Q: What is the target here, and what is the binder? The sequences I have are these.
Target: MKIHVYARLKDYFQPEFEVAGEHVRNTDELKALLLTLNDKAGEILSSCRFAVEEGFIDNEFKLNEYDTVVIIPPSSGG
Starting binder: QVQLQESGGGLVQAGGSLRLSCAASGSTDSIDLMGWYRQAPGKEREFVAGILTSGFTHYADSVKGRFTISRDNDTVYLQMNSLKPEDTAVYYCAADTDPDFEDEESYDYWGQGTQVTVSS

Modelled complex:
Amino acid sequence: MKIHVYARLKDYFQPEFEVAGEHVRNTDELKALLLTLNDKAGEILSSCRFAVEEGFIDNEFKLNEYDTVVIIPPSSGG
Amino acid sequence: QVQLQESGGGLVQAGGSLRLSCAASGSTDSIDLMGWYRQAPGKEREFVAGILTSGFTHYADSVKGRFTISRDNDTVYLQMNSLKPEDTAVYYCAADTDPDFEDEESYDYWGQGTQVTVSS
């Protein structure tokens, strides 16, 4: 599963990376996996929007291991 | 520094098509989002479409299904089909290093704009 992170998420993760996606089936499970990579990301991940090729998704969307997931935090303001 | 150069604007009849281009130059490695805004006379500037470096696209509801944004390296295109008189505006290319598609003030770089006029 390929992950792209943007904005302030780059303070916590590499801009592009892969995770073992065969056990990640929804956004809640993806957040849990990402927290194992950086346990300081909990607050920002809770407010992020997730997207795949089909568009923005919620936790009802079924992820698969070949998806590319884009993670966008809320605007930093201004 | 980043510079954005727009092209492809013009006059077209309703139902017609135009293709806008925006070429980014300079220190482009930090750009995560490129997109298009438009401003009609007497109206606020509004988001049209944006594309991330991942290839993910987002559209304003008013153009969805008629406009297609695409990217080739540091050049972004806006294919505008089924144009309506309501699409008449100055179209601005914009780029953002901290992406928020619809937050106009988050965009760090702006083109000078290209006029699109759709006659009835």

A: The target is a bacterial protein of the MoaD/ThiS family, from Bacteroidota, and the sequence may be one domain of a longer chain. Proteins of this family are small sulfur carriers. The binder is a nanobody, a single antibody domain that usually grips its target with three loops, CDR1, CDR2 and CDR3. Both chains are numbered sequentially from their first residue.

Q: Which part of the target matters, and how far can the results be trusted?

A: The site combines strand residues His4, Glu16, Ala51, Val70 and Ile72 with loop residues Tyr6, Ala7, Pro15, Val52, Gly55, Phe56, Pro73, Pro74, Ser75 and Ser76, plus Lys10 on a helix. It is therefore largely greasy and aromatic, with one positive charge and a polar edge. Structures and outcomes alike are computed: each verdict reflects how a prediction model rates the interface, and no assay stands behind it. The starting nanobody has no confidently predicted placement on the target, so its contacts cannot be read.

Q: The first step makes D32V in CDR1 and P99I in CDR3. One substitution replaces an acid with a small greasy side chain, the other a proline with a bulkier branched one. What happens?

A: Predicted affinity decreases, so the starting design remains the parent. Neither version is placed confidently, which leaves no contacts to compare. Losing the negative charge of Asp32 may hurt at a site containing Lys10, but the two substitutions are not separated here.

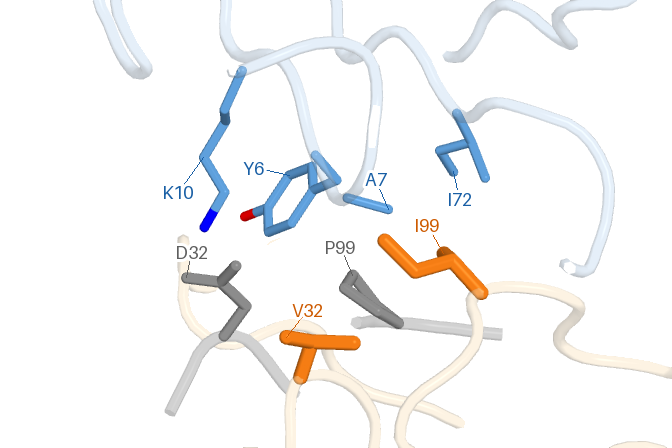
Close-up of D32V and P99I, with the old side chains in gray, the new ones in orange and target residues Tyr6, Ala7, Lys10 and Ile72 in blue. The close-ups each come from a single predicted structure, whose polar contacts are dashed; the text follows the consensus of the predictions, so the two can differ.

Q: What about F56M in CDR2 together with D98H and D100S in CDR3? An aromatic ring becomes a flexible chain, and two acids disappear.

A: The triple variant underperforms the parent in silico and is dropped. Again there is no reliable interface before or after. The loss of an aromatic ring from the binder's position 56 is one plausible cost, though any of the three substitutions could be responsible.

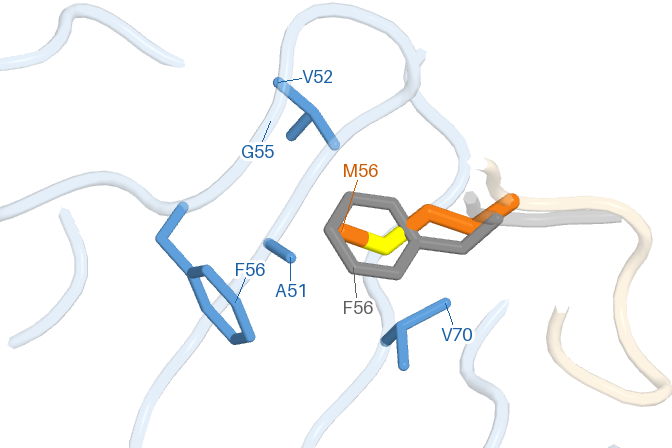
Close-up of F56M, with target residues Ala51, Val52, Gly55, Phe56 and Val70.

Q: Now S54L in CDR2, which trades a small polar side chain for a larger greasy one. Does it suit this site?

A: Not in this background: predicted affinity is lower, and Ser54 stays in the parent. Leucine looks reasonable beside a greasy surface, yet without a confident placement the contacts cannot explain the result.

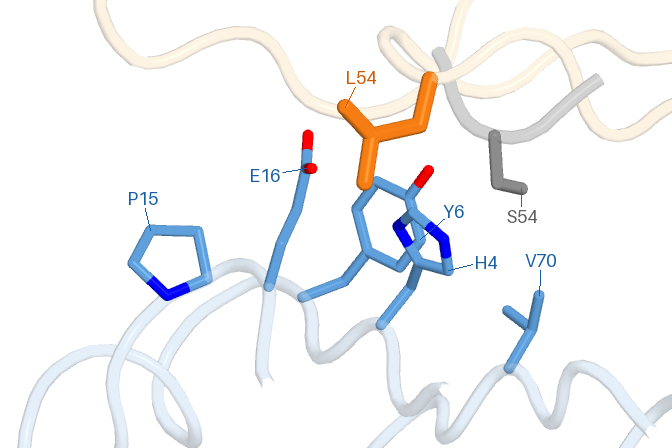
Close-up of S54L, with target residues His4, Tyr6, Pro15, Glu16 and Val70.

Q: The next pair is T53F in CDR2 and D98L in CDR3. Both new side chains are large and greasy. How does the pair fare?

A: It falls behind the parent, with lower predicted affinity, and neither substitution is kept. No contacts can be assigned to Thr53, Asp98 or their replacements. Position 98 may face the polar part of the site, where leucine would offer nothing to the serines, but that is only an inference.

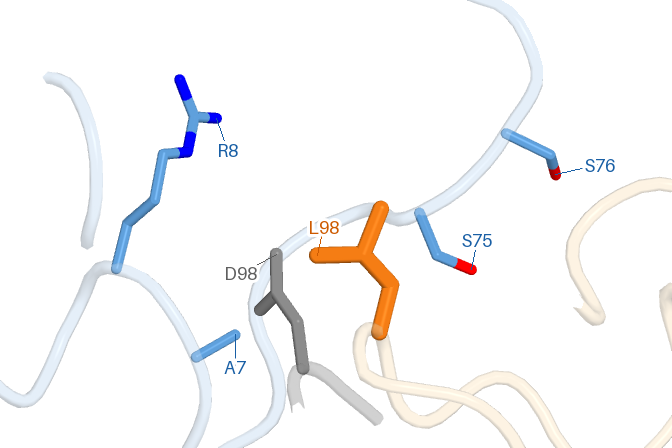
Close-up of D98L, with target residues Ala7, Arg8, Ser75 and Ser76.

Q: D100L in CDR3 removes an acid and adds a greasy chain. What does that do by itself?

A: Predicted affinity is essentially unchanged, so Asp100 stays in the parent. The negative charge at this position seems dispensable in the prediction, and leucine brings no visible advantage. With no confident interface on either side, the contacts say nothing more.

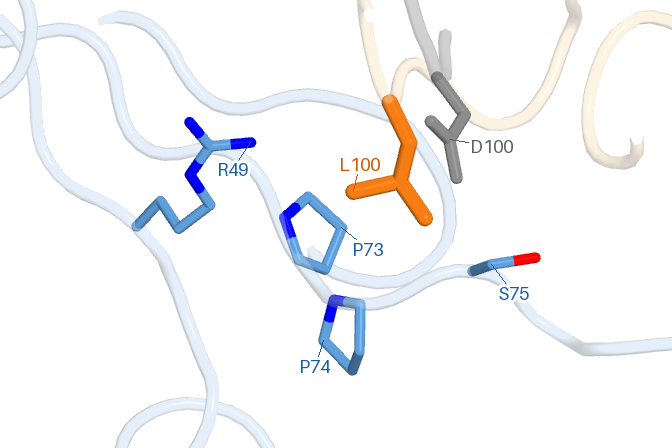
Close-up of D100L, with target residues Arg49, Pro73, Pro74 and Ser75.

Q: Another step combines S54L in CDR2 with D100Q and E104P in CDR3. Two acids go, one replaced by a neutral polar side chain and the other by a proline. What is the result?

A: The combination outperforms the parent in silico and becomes the new parent. It also gives the first readable interface. Leu54 lies against the target's His4 and Tyr6, while its backbone hydrogen-bonds to Tyr6. The Gln100 side chain hydrogen-bonds to the backbone of Pro73 and rests on Ser75. Pro104 has no lasting contact with the target.

Leucine's greasy surface suits Tyr6, and glutamine can bond without carrying a charge. Still, S54L alone lowers the prediction in the starting design, so the gain belongs to the set and cannot be credited to one member.

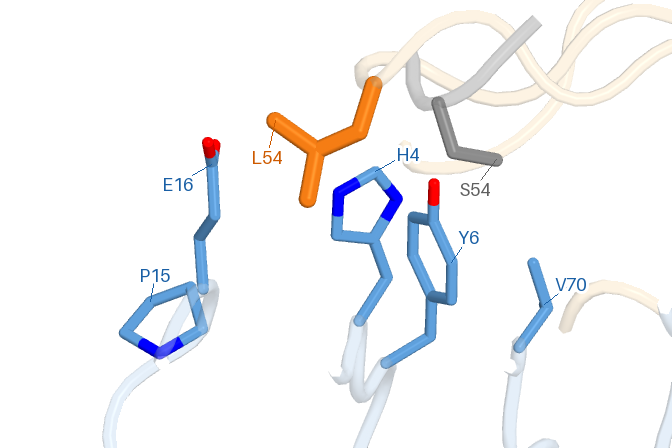
Close-up of S54L, with target residues His4, Tyr6, Pro15, Glu16 and Val70.

Q: From this parent, D32L in CDR1 is made with T97F and P99Y in CDR3. All three new side chains are greasy or aromatic. Is that a good match?

A: No, predicted affinity is much lower, and the parent stands. In the parent, Asp32 forms a salt bridge with the target's Lys10, hydrogen-bonds to the backbone of Ala7 and sits against Tyr6. Pro99 nestles against Ile72, and Thr97 only grazes Ala7. The variant loses its confident placement altogether. Leucine cannot replace the charge of Asp32, a likely part of the loss, but the two bulky CDR3 residues may contribute too.

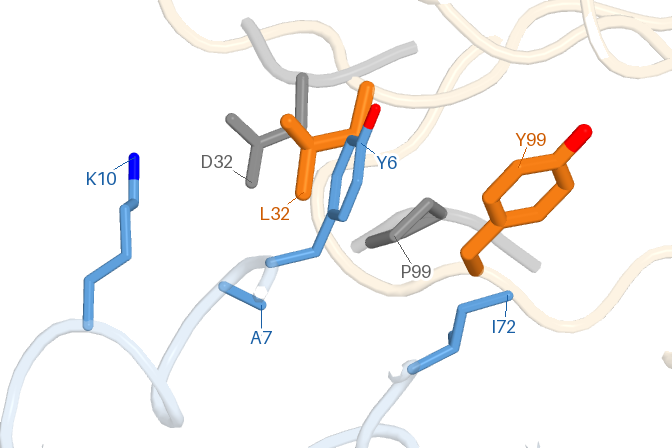
Close-up of D32L and P99Y, with target residues Tyr6, Ala7, Lys10 and Ile72.

Q: T97S and P99A, both in CDR3, go the other way and make the side chains smaller. Does trimming help?

A: Predicted affinity increases, and both substitutions enter the parent. The contacts do not show why. Ser97 still only brushes Ala7, as Thr97 does, while Ala99 touches Tyr6 and Ile72 lightly where Pro99 rests more firmly on Ile72. Asp98 also loses a hydrogen bond to the backbone of Ser76. Perhaps the smaller side chains let the loop settle more easily, but which of the two matters is unknown.

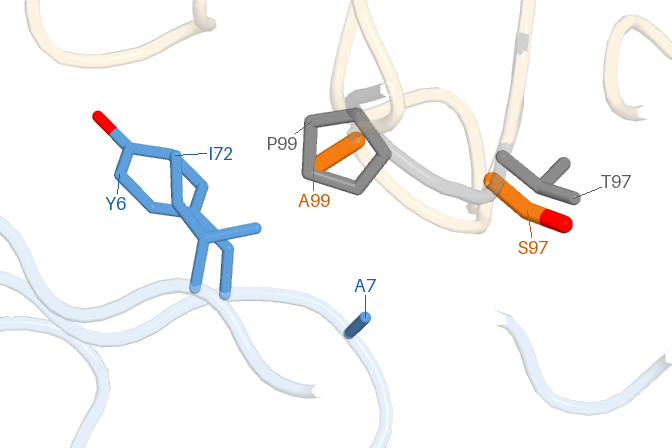
Close-up of T97S and P99A, with target residues Tyr6, Ala7 and Ile72.

Q: T28I, in CDR1, swaps a polar side chain for a greasy one of similar size. Does the target notice?

A: Apparently not: predicted affinity stays about level, and Thr28 is retained. Neither threonine nor isoleucine keeps a steady contact with the target, which fits the lack of effect.

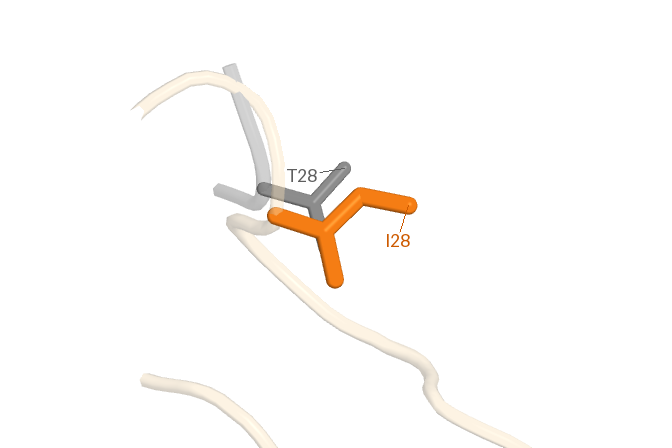
Close-up of T28I, where no target residue is close enough to be drawn.

Q: A99Y puts a large aromatic ring on CDR3 where the parent has a small alanine. Could it gain contact with the site?

A: The prediction says otherwise, with affinity much lower, and Ala99 remains. Ala99 makes only light contact with the target's Tyr6 and Ile72, yet with Tyr99 the confident placement disappears. Size is the likely problem, since tyrosine is far bulkier than alanine. Here the effect belongs to this substitution alone.

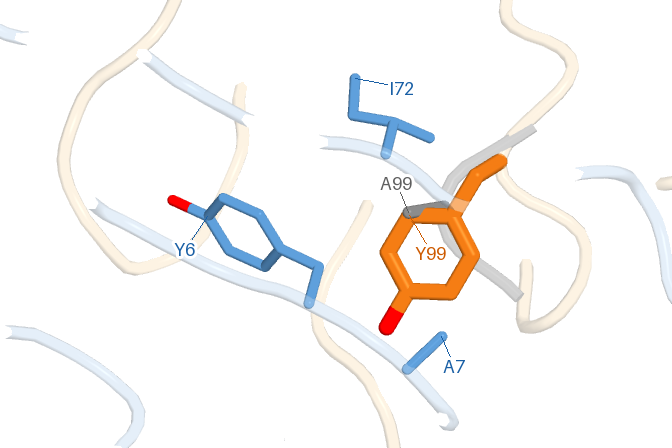
Close-up of A99Y, with target residues Tyr6, Ala7 and Ile72.

Q: F56Q in CDR2 comes with S97G and D98E in CDR3. A ring becomes a polar chain, a serine loses its side chain, and an acid grows slightly longer. How does this compare?

A: It underperforms the parent by a wide margin in silico and is discarded. The binder's Phe56 lies across the target's Ala51, Gly55, Phe56 and Val70, a greasy patch that glutamine suits poorly. Asp98 hydrogen-bonds to Ser75 and Ser76, whereas Ser97 merely skims Ala7. None of these contacts can be read in the variant, and the three effects remain entangled.

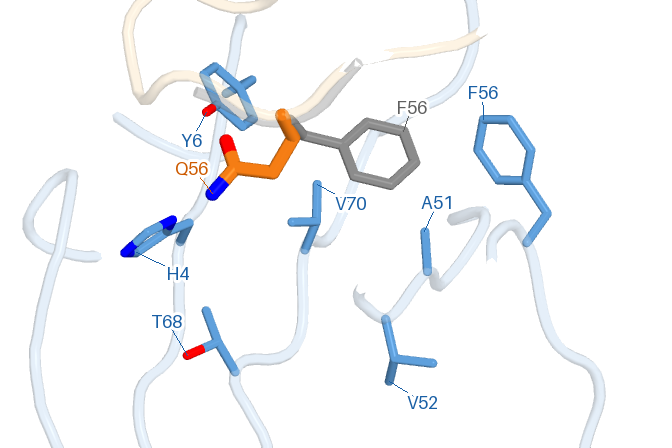
Close-up of F56Q, laid onto the earlier design's pose, with target residues His4, Tyr6, Ala51, Val52, Phe56, Thr68 and Val70.

Q: T53S in CDR2 is paired with F101I in CDR3. Is a greasy but non-aromatic side chain enough at position 101?

A: Together they make predicted affinity much lower, so neither is adopted. The binder's Phe101 stacks its bulk against the target's Phe56, while Thr53 has only a slight contact with Tyr6. Isoleucine keeps the greasy character but not the ring, which may be the larger loss. The pairing leaves that unproven.

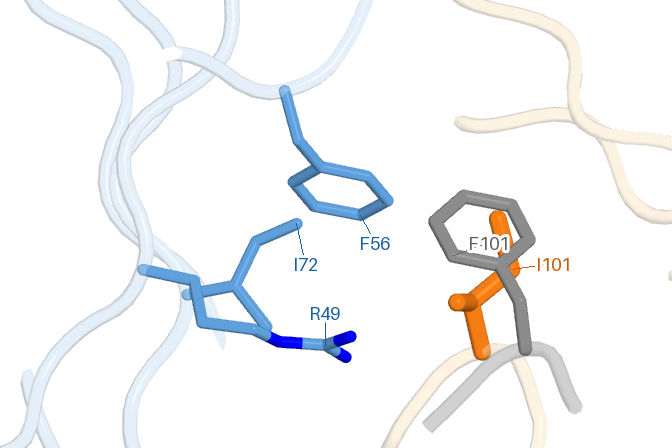
Close-up of F101I, with target residues Arg49, Phe56 and Ile72.

Q: L54I and F56R in CDR2 join S97E in CDR3. One greasy residue changes shape, and two positions gain charge. What follows?

A: Predicted affinity drops sharply, and the parent is unchanged. Leu54 covers parts of His4, Tyr6 and Glu16 and bonds to Tyr6 through its backbone; the binder's Phe56 fills the greasy patch around Ala51 and Val70. Arginine puts a positive charge into that patch, a probable penalty. The separate effects of Ile54 and Glu97 cannot be told apart from it.

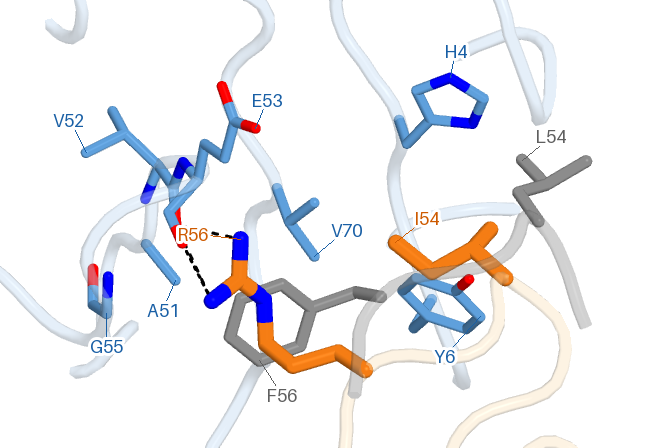
Close-up of L54I and F56R, with target residues His4, Tyr6, Ala51, Val52, Glu53, Gly55 and Val70.

Q: D32G strips the side chain from position 32 in CDR1 and changes nothing else. How much does that matter?

A: A great deal: predicted affinity is far lower, and Asp32 stays. Its side chain supplies the salt bridge to Lys10, the hydrogen bond to the backbone of Ala7 and the contact with Tyr6. Glycine can offer none of these, and the confident placement is lost. As a lone substitution, this ties the loss to position 32 itself.

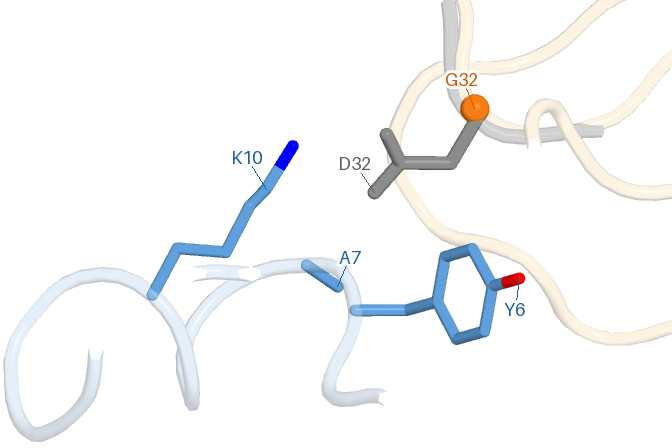
Close-up of D32G, laid onto the earlier design's pose, with target residues Tyr6, Ala7 and Lys10.

Q: L54Y in CDR2 and D98Y in CDR3 both introduce tyrosine. Does the site welcome more rings?

A: Not these two together, which score as a large decrease in predicted affinity and are rejected. Leu54 is settled against His4, Tyr6 and Glu16, and Asp98 bonds with Ser75 and Ser76. Neither set of contacts survives in a readable form. Tyrosine is bulkier than both residues it replaces, a possible reason, but the blame cannot be divided.

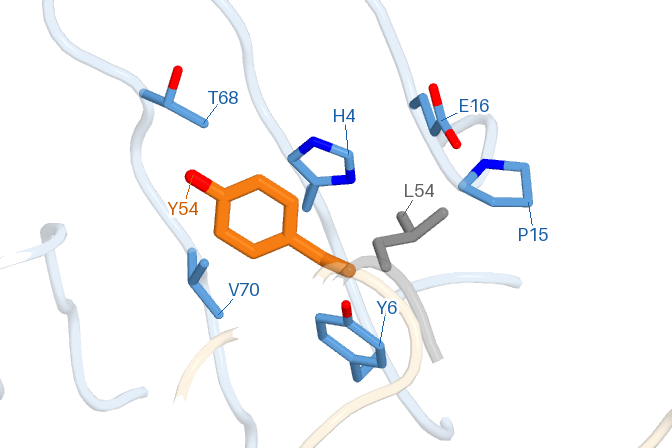
Close-up of L54Y, with target residues His4, Tyr6, Pro15, Glu16, Thr68 and Val70.

Q: D96N, at the start of CDR3, keeps the size of the side chain almost the same but removes its negative charge. Is that enough to matter?

A: It outperforms the parent by a large margin in silico and becomes the new parent. Surprisingly, neither Asp96 nor Asn96 has a steady contact with the target. Elsewhere, Ala99 now rests properly against Tyr6, while Asp98 gives up its hydrogen bond to Ser75. Those small shifts hardly account for so large a gain. Losing a charge may ease the loop's surroundings, but that is a guess.

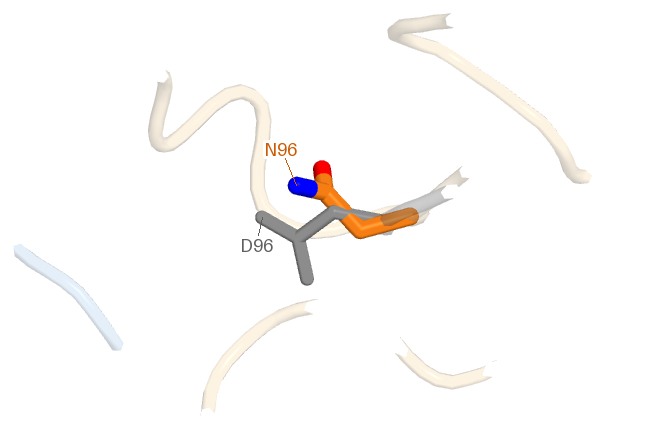
Close-up of D96N, where no target residue is close enough to be drawn.

Q: L52F in CDR2 enlarges a greasy side chain into an aromatic one. Does it improve the fit?

A: Predicted affinity is far lower, so Leu52 is kept. Leu52 sits against the target's Tyr6 and Ile72, and the variant has no confident placement. Since phenylalanine is also greasy, its larger, more rigid shape is the likelier difficulty. Nothing else changes in this step, so the loss traces to position 52.

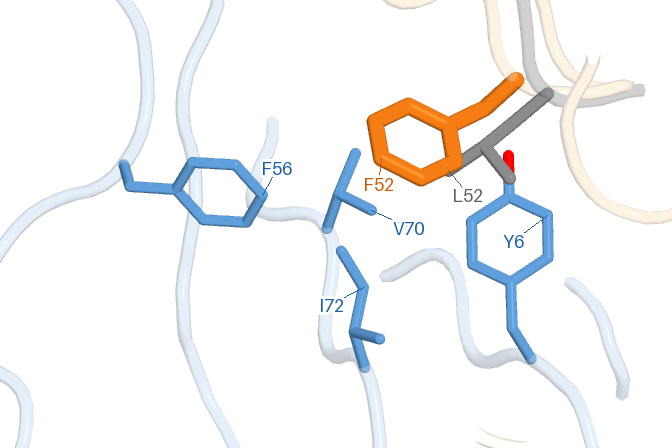
Close-up of L52F, with target residues Tyr6, Phe56, Val70 and Ile72.

Q: Which design stands as the best overall?

A: The parent created by D96N does. It carries S54L, D96N, T97S, P99A, D100Q and E104P, its predicted affinity is far higher than the starting design's, and its modelled interface is confident.
Best design: QVQLQESGGGLVQAGGSLRLSCAASGSTDSIDLMGWYRQAPGKEREFVAGILTLGFTHYADSVKGRFTISRDNDTVYLQMNSLKPEDTAVYYCAANSDAQFEDPESYDYWGQGTQVTVSS

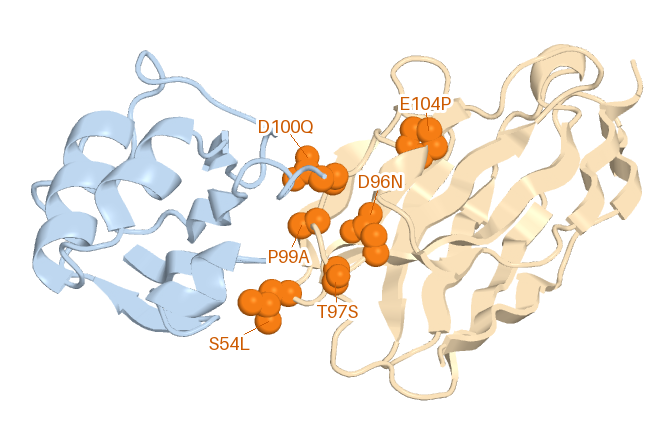
The whole final complex, with the target in pale blue, the binder in pale orange and the side chains that differ from the start as orange spheres.

Q: What, then, does this target want from a binder?

A: The predictions favor an acid at position 32, facing Lys10; glycine alone is costly there, and the variants with valine or leucine also fall. They favor leucine at 52, where phenylalanine is too much, and a greasy residue at 54, where leucine works within its successful combination but isoleucine and tyrosine appear only in losing ones.

Aromatic rings suit positions 56 and 101, which meet the greasy patch around the target's Phe56. Methionine, glutamine and arginine at 56, and isoleucine at 101, all sit in weaker combinations, so that lesson is likely rather than isolated. His58 also touches the target's Phe56, but no step tests it.

In CDR3, position 99 should stay small, since tyrosine alone is damaging. A neutral polar glutamine at 100 reaches Pro73 and Ser75, though its own contribution is unseparated. Asparagine at 96 is clearly favored without a contact to explain it. What to avoid is bulk at 52 and 99, the loss of the acid at 32, and probably polar or charged side chains at 56.